Student: The residue that stands out at this site is a proline on the target, held among aromatic rings of the binder. The target is an Fe/B12 periplasmic-binding domain-containing protein from Bacteroidota, and the binder is a nanobody. Here are the two sequences we start from.
Target: MLSEIVSPNPEAPVMVIFGGSPIRRAEVLNLIKSIDADITAYGVLSQEEGLQLLQSLPLVSLVLIGGRYTEDQRFAIKQFIADKLPHTAVTEPGWAYTYNDENIKKDLTKKLAEKMIIRNINNKTK
Starting nanobody: DVQLQESGGGLVQAGGSLRLSCAASGSISGFYLIGWWRQAPGKEREFVARIAGSFIISLADSVKGRFTISIDSAENTLALQMNRLKPEDTAVYYCFARSESSYWGQGTQVTVSS

Predicted complex (target, then binder):
């Protein structure tokens, strides 16, 4: 059920991907792997799996909500994040921007850079 | 303040098995991530196996089907069962745990002779 890419750096930023199908989840994970950044990512296939995972991993930097999640599912996921993970960023291909690999990669790169910049300011010995 | 101590390393012939243990001074259930990394001479440290969120088991492709990671709650230890060992598994194996802070063990040497 769960799919992943694991950074050799155990302190790398952590992402959770709410995927709509095993094939597309795998494609998104491969897209993340192609970003020149040191990332650990977990891909789930249901709202229930993803929320359970977010409850277990309080240091998640970024959540991708796949385009096939419904408005109600999306609202519930975002509400949980706003309430419990206030520093976790969200990216929503197909909802916040046009769904294609270039736009996904662009938004991921932007939001991960923002997290690394904030982390560098707070930890000068990175 | 948390201390991690590996044990169980040694010399073994190819095809053999070893079981590594990592003892923690604090409760293992308190970590968001716990696992094993390894480093061979002249190489970068690489991921071997880990448990995230107390239930998400991940293994490196090179060890899938051969290595098994588990937690023994009664003994408060993390274990790595290594079967069908190959010479390329030769490395220092490190226990790693993360909560609010990150902790590494001192490492245990595993040597697999051909």
């Amino acid at each position: 059920m769960l799919s992943e890419i694991v950074s050799p750096n155990p302190e790398a930023p952590v992402m959770v991907i709410f995927g709509g199908s095993p094939i597309r989840r795998a494609e998104v994970l491969n897209l993340i792997k192609s970003i020149d950044a040191d990332i650990t990512a977990y891909g789930v296939l249901s709202q229930e799996e993803g929320l359970q995972l977010l409850q277990s991993l309080p240091l998640v930097s970024l959540v991708l909500i796949g385009g096939r999640y419904t408005e109600d599912q999306r609202f519930a996921i975002k509400q949980f994040i706003a309430d419990k993970l206030p520093h976790t960023a969200v990216t929503e291909p197909g909802w916040a921007y046009t769904y294609n690999d270039e736009n996904i990669k662009k938004d991921l790169t932007k939001k991960l850079a923002e997290k690394m910049i904030i982390r560098n300011i707070n930890n000068k010995t990175k | 303040d948390v201390q991690l101590q590996e044990s169980g390393g040694g010399l073994v012939q190819a095809g053999g098995s070893l079981r590594l243990s990592c003892a923690a001074s604090g409760s293992i259930s308190g970590f968001y991530l716990i696992g094993w990394w390894r480093q061979a001479p002249g190489k970068e440290r690489e991921f071997v196996a880990r448990i995230a969120g107390s239930f998400i088991i991940s293994l490196a492709d090179s060890v899938k089907g051969r290595f098994t990671i588990s937690i023994d709650s009664a003994e408060n230890t993390l274990a790595l069962q290594m079967n069908r060992l190959k010479p390329e598994d030769t490395a220092v194996y490190y226990c790693f745990a993360r909560s609010e802070s990150s902790y590494w063990g001192q490492g245990t040497q595993v040597t697999v002779s051909s």
Which proline is it, and what surrounds it?

Tutor: It is the target's Pro10, in a loop near the start of the chain. The binder's Phe96, in CDR3, and two framework tryptophans, Trp37 and Trp104, pack against it. Farther along, the binder's Tyr32 rests on the target's Pro58 and Leu59, while Arg50 and Ile56, both in CDR2, meet the target's Tyr42. Binder numbers simply count along the chain shown. Structures and binding effects here are all computed estimates, and only experiments could confirm them. Each variant is compared with the template, the best design so far.

Student: If the R50K + G53W + F55W variant were made, would it lose grip on the target?

Tutor: Yes, its grip is predicted to loosen greatly. All three positions are in CDR2. In the template, Arg50 hydrogen-bonds to the target's Tyr42 and touches Val6, Phe55 packs on Gln52 and Ser56, and Gly53 only grazes Ser56 and Leu57. The model finds no dependable placement for the variant, so its new contacts can't be read. Two bulky tryptophans may be hard to fit here, but the swaps came together and none can be blamed alone. The starting design remains the template.

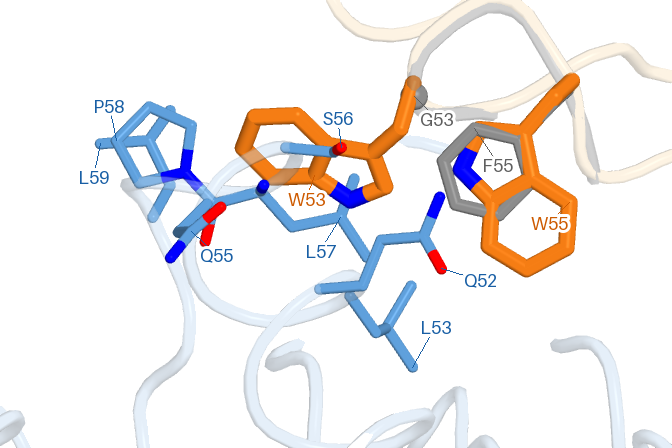
Close-up of F55W and G53W laid onto the earlier pose, with old side chains gray, new ones orange and target residues such as Gln52, Ser56 and Leu57 blue. Only one of the repeated predictions is pictured each time, with dashes for its possible hydrogen bonds; the text goes by what most predictions agree on, which may be fewer bonds.

Student: Is Y32L an upgrade over the template for binding?

Tutor: No, it's predicted to be a large downgrade. Tyr32, in CDR1, lies against the target's Pro58 and Leu59. With leucine there, the modelled complex is too uncertain to show what replaces those contacts. A likely reason is the loss of the aromatic ring, which suits a proline surface better than a plain greasy chain does. The template is unchanged.

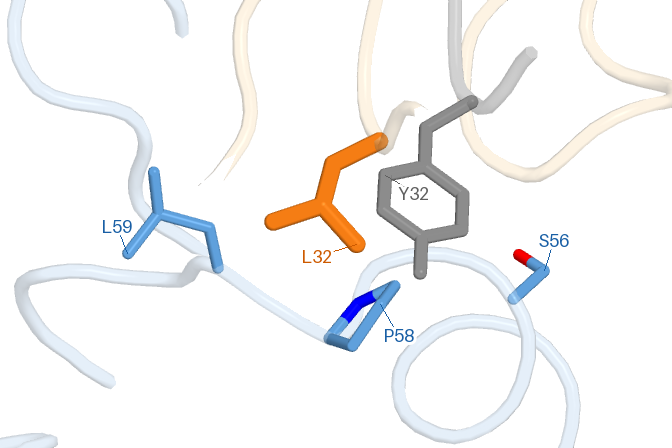
Close-up of Y32L beside the target's Ser56, Pro58 and Leu59.

Student: Is I56L likely to make the binder stickier toward the target?

Tutor: No, it's likely less sticky, by a clear but not extreme margin in the predictions. Ile56, in CDR2, packs on the target's Leu2, Tyr42 and Leu53. Leucine is just as greasy and about the same size, yet the model can't place the variant with confidence. The difference in branching may matter, but the contacts don't settle it. Isoleucine stays in the template.

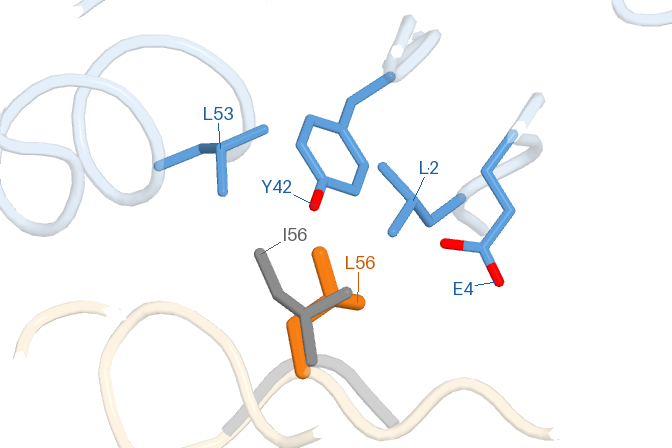
Close-up of I56L with the target's Leu2, Glu4, Tyr42 and Leu53.

Student: Does the R50Q variant enhance binding of the binder to the target?

Tutor: Yes, it is predicted to enhance binding, by a plain margin. Gln50 keeps the hydrogen bond to the target's Tyr42 but gives up Arg50's contact with Val6. Nearby, the binder's Ala52 now packs on Tyr42 as well. Arginine's charge had no acidic partner among its listed contacts, so a neutral polar side chain may simply suit the spot better. R50Q is carried forward, and the template now has Gln50.

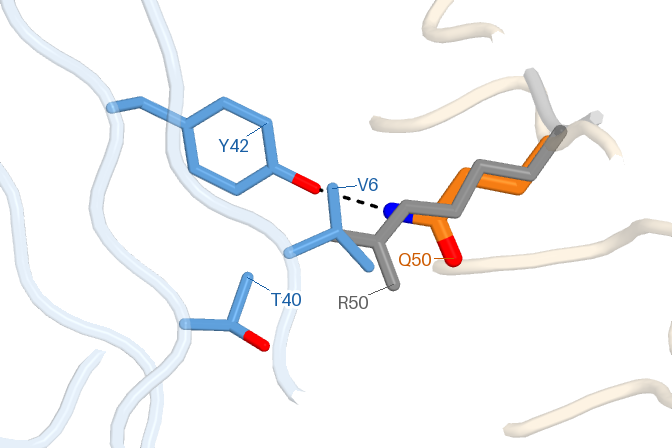
Close-up of R50Q with the target's Val6, Thr40 and Tyr42.

Student: What happens to affinity for the target when I56G is introduced into the binder?

Tutor: Affinity is predicted to fall sharply. Ile56 still covers the target's Leu2, Tyr42 and Leu53 in this template. Glycine has no side chain to cover them with, which probably explains the drop, although the variant's own pose is too unsure to inspect. The Gln50 template stands.

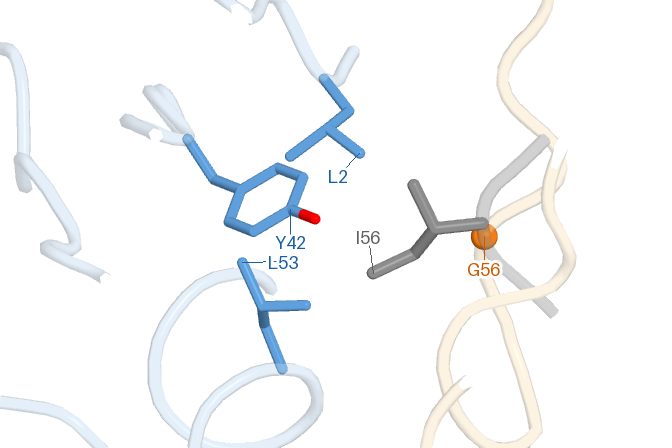
Close-up of I56G with the target's Leu2, Tyr42 and Leu53.

Student: If the R98Y variant were made, would it lose grip on the target?

Tutor: Yes, its grip is predicted to loosen a great deal. Arg98, in CDR3, hydrogen-bonds to the backbone of the target's Pro10 and Ala12, and packs on Glu11 and Leu59. The model offers no trustworthy position for the tyrosine. Tyrosine can't match arginine's several hydrogen-bonding groups or its positive charge, and that is the probable cost. Arg98 stays.

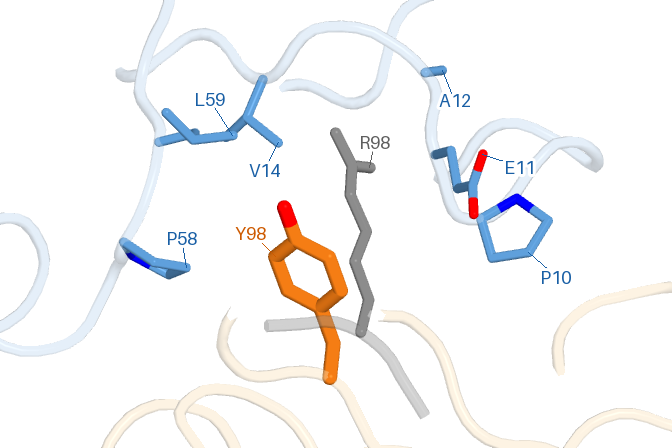
Close-up of R98Y with the target's Pro10, Glu11, Ala12 and Leu59.

Student: Is G53R + I56T + S58G an upgrade over the template for binding?

Tutor: No, it's a large downgrade in the predictions. All three swaps fall in CDR2. Gly53 makes only slight contact with the target's Ser56 and Leu57, Ile56 packs on Leu2, Tyr42 and Leu53, and Ser58 hydrogen-bonds to Glu4 and packs on it. The variant has no reliable modelled pose. It trades away greasy surface at 56 and a polar side chain at 58, and adds bulk at 53, but the result can't be divided among them. The template is kept.

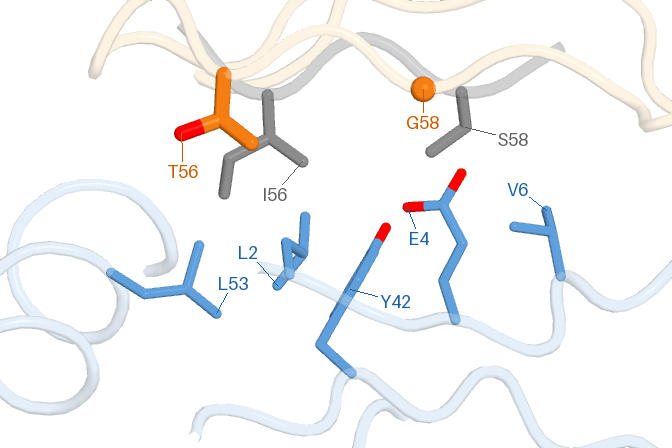
Close-up of I56T and S58G with the target's Leu2, Glu4, Tyr42 and Leu53.

Student: Is L33R likely to make the binder stickier toward the target?

Tutor: No, it's likely much less sticky, according to the predictions. Leu33, in CDR1, packs on the target's Leu59, which the binder's Arg98 also touches. A second arginine would put another positive charge close to the first, so repulsion within the binder is a plausible cause. Where the new side chain would go is unclear from the model. Leu33 remains.

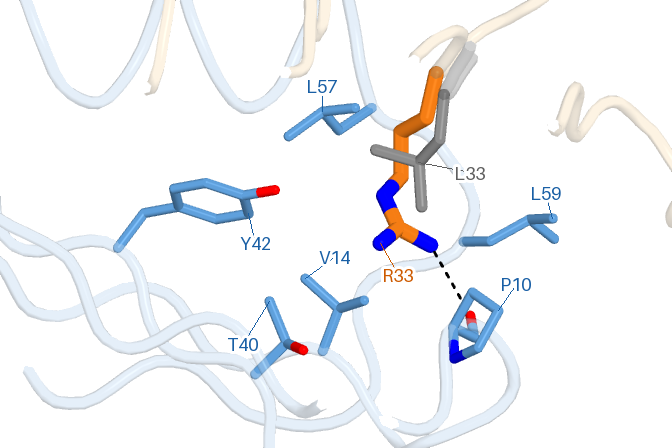
Close-up of L33R with the target's Pro10, Tyr42, Leu57 and Leu59.

Student: Does the I56Y variant enhance binding of the binder to the target?

Tutor: Yes, it is predicted to enhance binding by a large margin. Ile56 packed on the target's Leu2, Tyr42 and Leu53. Tyr56 keeps Tyr42 and Leu53, lets go of Leu2, and adds packing on Glu4 and Gly43 plus hydrogen bonds to the backbone of Ser3 and Gly43. Other binder residues change too: Leu33 moves from Leu59 to Tyr42, Phe55 also reaches Leu53, and Arg98 forms a salt bridge with Glu11. The likely advantage is a side chain that offers both a broad ring and a polar group. I56Y is carried forward alongside R50Q.

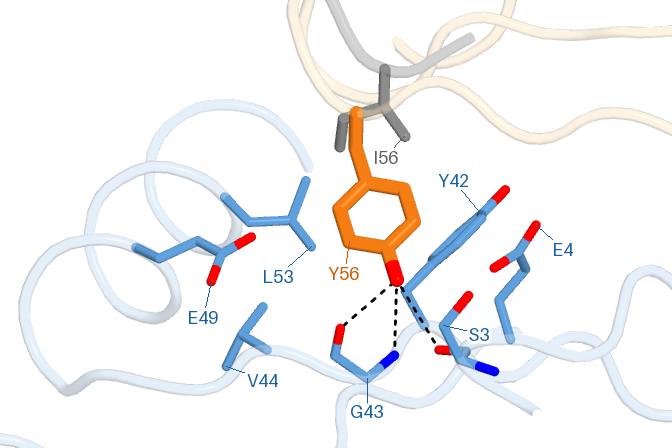
Close-up of I56Y with the target's Ser3, Glu4, Tyr42, Gly43 and Leu53.

Student: What happens to affinity for the target when L33E + F96W + S102T is introduced into the binder?

Tutor: Affinity is predicted to rise, by a plain margin. In CDR1, Glu33 packs on the target's Tyr42 as Leu33 did, and adds a hydrogen bond to it. In CDR3, Trp96 stays on Pro10, while Thr102 packs on Glu11 where Ser102 hydrogen-bonded to it. Arg98 loses its salt bridge with Glu11 and its hydrogen bond to the backbone of Pro10. The new polar contact with Tyr42 and the larger ring on Pro10 could outweigh those losses, but the swaps arrived together, so none earns the credit alone. All three join the template.

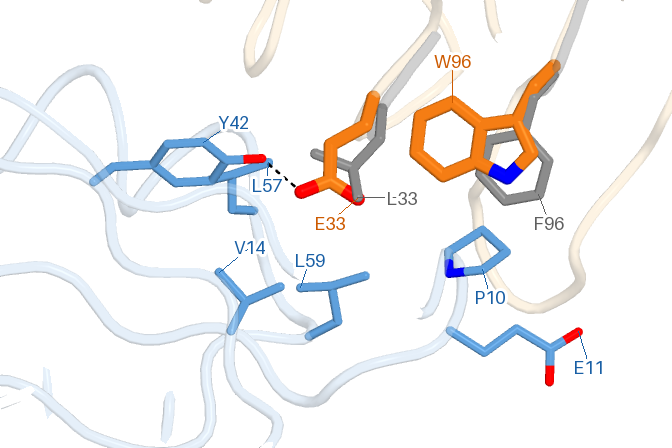
Close-up of L33E and F96W with the target's Pro10, Glu11, Tyr42 and Leu59.

Student: If the Y56M + S58D + L59Y variant were made, would it lose grip on the target?

Tutor: Yes, its grip is predicted to loosen greatly. Tyr56 hydrogen-bonds to the backbone of the target's Ser3 and Gly43 and packs on Glu4, Tyr42, Gly43 and Leu53. Ser58 packs on Glu4, which the binder's Leu59 scarcely meets. Methionine can't make tyrosine's polar contacts, and aspartate would bring negative charge toward Glu4, so either could hurt. The model gives no firm pose and can't separate the three swaps. The template holds.

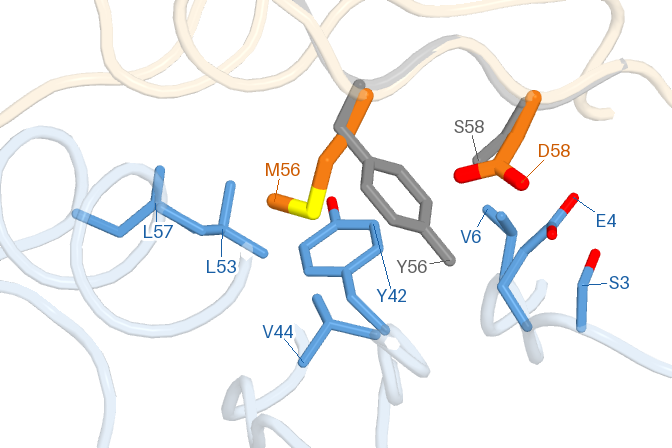
Close-up of Y56M and S58D laid onto the earlier pose, with the target's Ser3, Glu4, Tyr42 and Leu53.

Student: Is Y32I an upgrade over the template for binding?

Tutor: No, it's predicted to be a large downgrade. Here the variant's contacts can be read, and they look healthy: Ile32 still packs on the target's Pro58 and Leu59 and adds Leu57, while Arg98 gains a hydrogen bond to the backbone of Pro10. So the contact list doesn't explain the drop. Loss of the aromatic ring remains a reasonable suspicion, nothing firmer. Tyr32 stays.

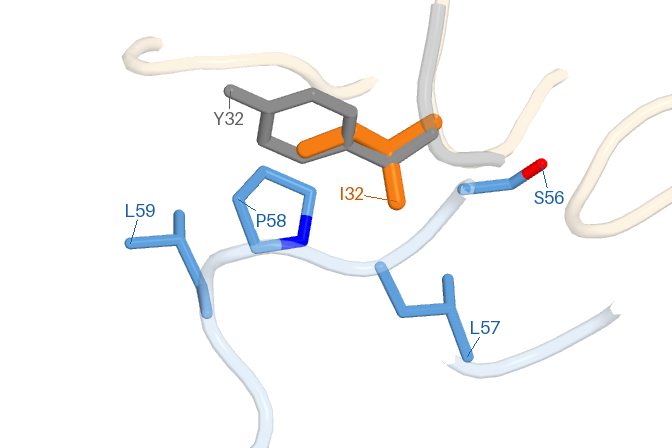
Close-up of Y32I with the target's Ser56, Leu57, Pro58 and Leu59.

Student: Is Y32F + Y56P + S58D likely to make the binder stickier toward the target?

Tutor: No, it's likely far less sticky, on these predictions. Tyr32 sits on the target's Pro58 and Leu59, Tyr56 holds the stretch around Tyr42 and Gly43, and Ser58 rests on Glu4. Proline lacks both the ring and the polar group of Tyr56, a probable handicap. Still, the pose is unresolved and three swaps are mixed, so this says little about Y32F itself. The template is unchanged.

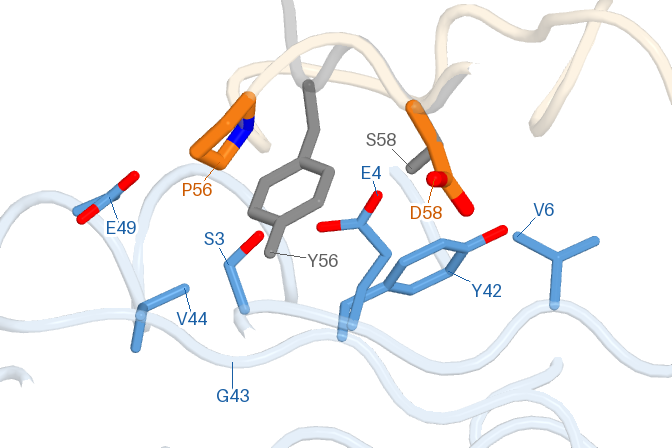
Close-up of Y56P and S58D laid onto the earlier pose, with the target's Ser3, Glu4, Tyr42 and Gly43.

Student: Does the Y56D variant enhance binding of the binder to the target?

Tutor: No, it is predicted to reduce binding severely. This swap stands alone, so the loss belongs to position 56. Aspartate is small, has no ring to spread over the target's Tyr42 and Leu53, and would carry negative charge near Glu4; any of these may contribute. No settled pose shows what contacts survive. Tyr56 is retained.

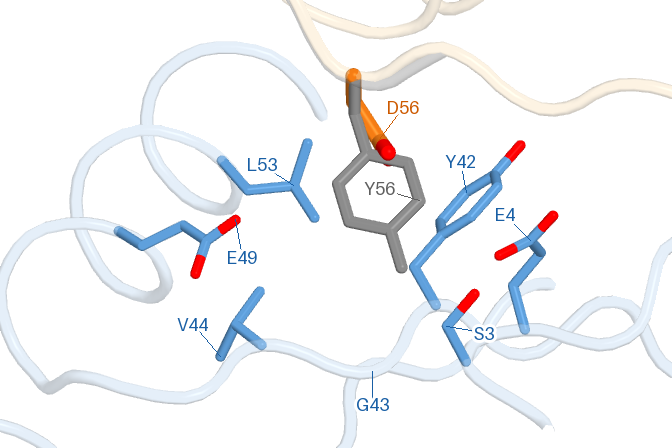
Close-up of Y56D laid onto the earlier pose, with the target's Ser3, Glu4, Tyr42, Gly43 and Leu53.

Student: What happens to affinity for the target when W96Y is introduced into the binder?

Tutor: Affinity is predicted to fall, plainly but not drastically. Trp96 packs on the target's Pro10, whereas Tyr96 keeps no lasting contact with the target. Glu33 also stops packing on Tyr42, and Arg98's new hydrogen bond to the backbone of Pro10 doesn't make up for it. The smaller ring probably covers the proline less well. Trp96 stays in the template.

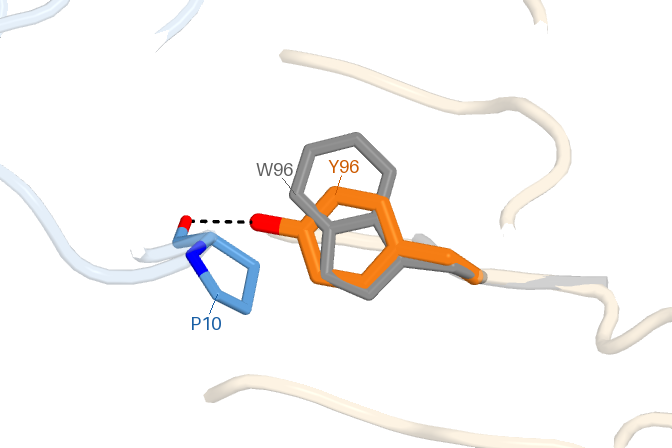
Close-up of W96Y beside the target's Pro10.

Student: If the G53S variant were made, would it lose grip on the target?

Tutor: Yes, its grip is predicted to loosen greatly, though serine is one of the smallest possible changes. Gly53 lightly brushes the target's Leu53, Ser56 and Leu57. There may be little room for any side chain at this point in CDR2, but without a confident pose that remains an inference. The glycine is kept.

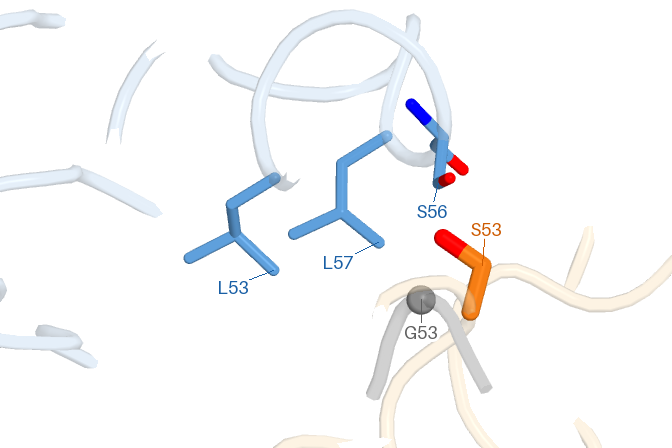
Close-up of G53S laid onto the earlier pose, with the target's Leu53, Ser56 and Leu57.

Student: Is R98K an upgrade over the template for binding?

Tutor: No, it's a large downgrade by prediction. Arg98 now hydrogen-bonds to the backbone of the target's Glu11 and Ala12 and packs on Glu11 and Leu59. Lysine keeps the positive charge but has fewer hydrogen-bonding groups, so charge alone seems not to be enough. The variant's pose is too uncertain to show which contacts go. Arg98 stays.

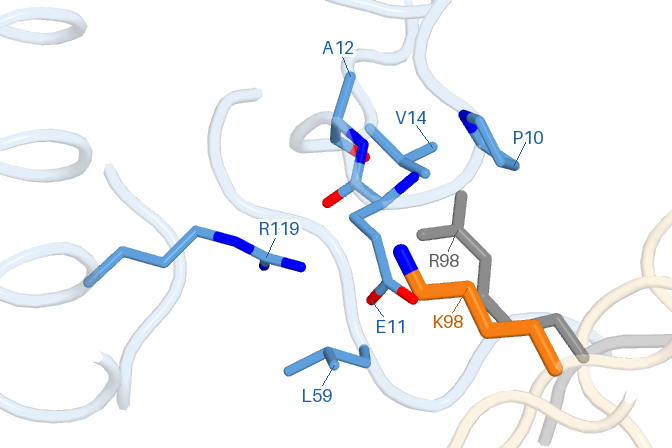
Close-up of R98K with the target's Pro10, Glu11, Ala12 and Leu59.

Student: Which design comes out on top overall?

Tutor: The one carrying R50Q, I56Y, L33E, F96W and S102T, predicted to bind far better than the starting design.
Final nanobody: DVQLQESGGGLVQAGGSLRLSCAASGSISGFYEIGWWRQAPGKEREFVAQIAGSFYISLADSVKGRFTISIDSAENTLALQMNRLKPEDTAVYYCWARSESTYWGQGTQVTVSS

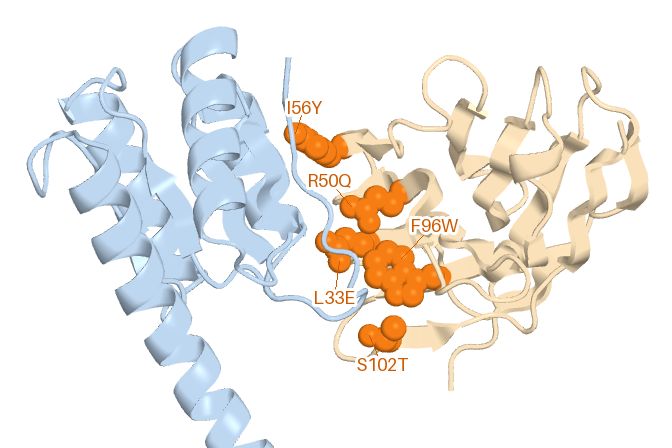
The whole final complex, with the target pale blue, the binder pale orange and the side chains that differ from the start shown as orange spheres.

Student: So what does this target want from a binder?

Tutor: The predictions favor a tyrosine at binder position 56, where a ring and a polar group together serve the target's Tyr42, Leu53 and the backbone of Ser3 and Gly43. Leucine, glycine and aspartate each do worse there on their own. Position 98 favors arginine, for the backbone of Glu11 and Ala12; neither tyrosine nor lysine replaces it. Position 32 favors tyrosine against Pro58 and Leu59, since leucine and isoleucine both fall far behind, while phenylalanine hasn't been tried alone.

At position 50, a neutral polar glutamine facing Tyr42 is favored over arginine. At 96, a broad tryptophan on Pro10 is favored over tyrosine, though its gain over phenylalanine came mixed with other swaps. The same doubt covers Glu33 and Thr102.

As for what to avoid, the predictions speak against any side chain tried at position 53, and against arginine at 33. Negative charge at 58, near the target's Glu4, looks unwise, but it was only tried in company.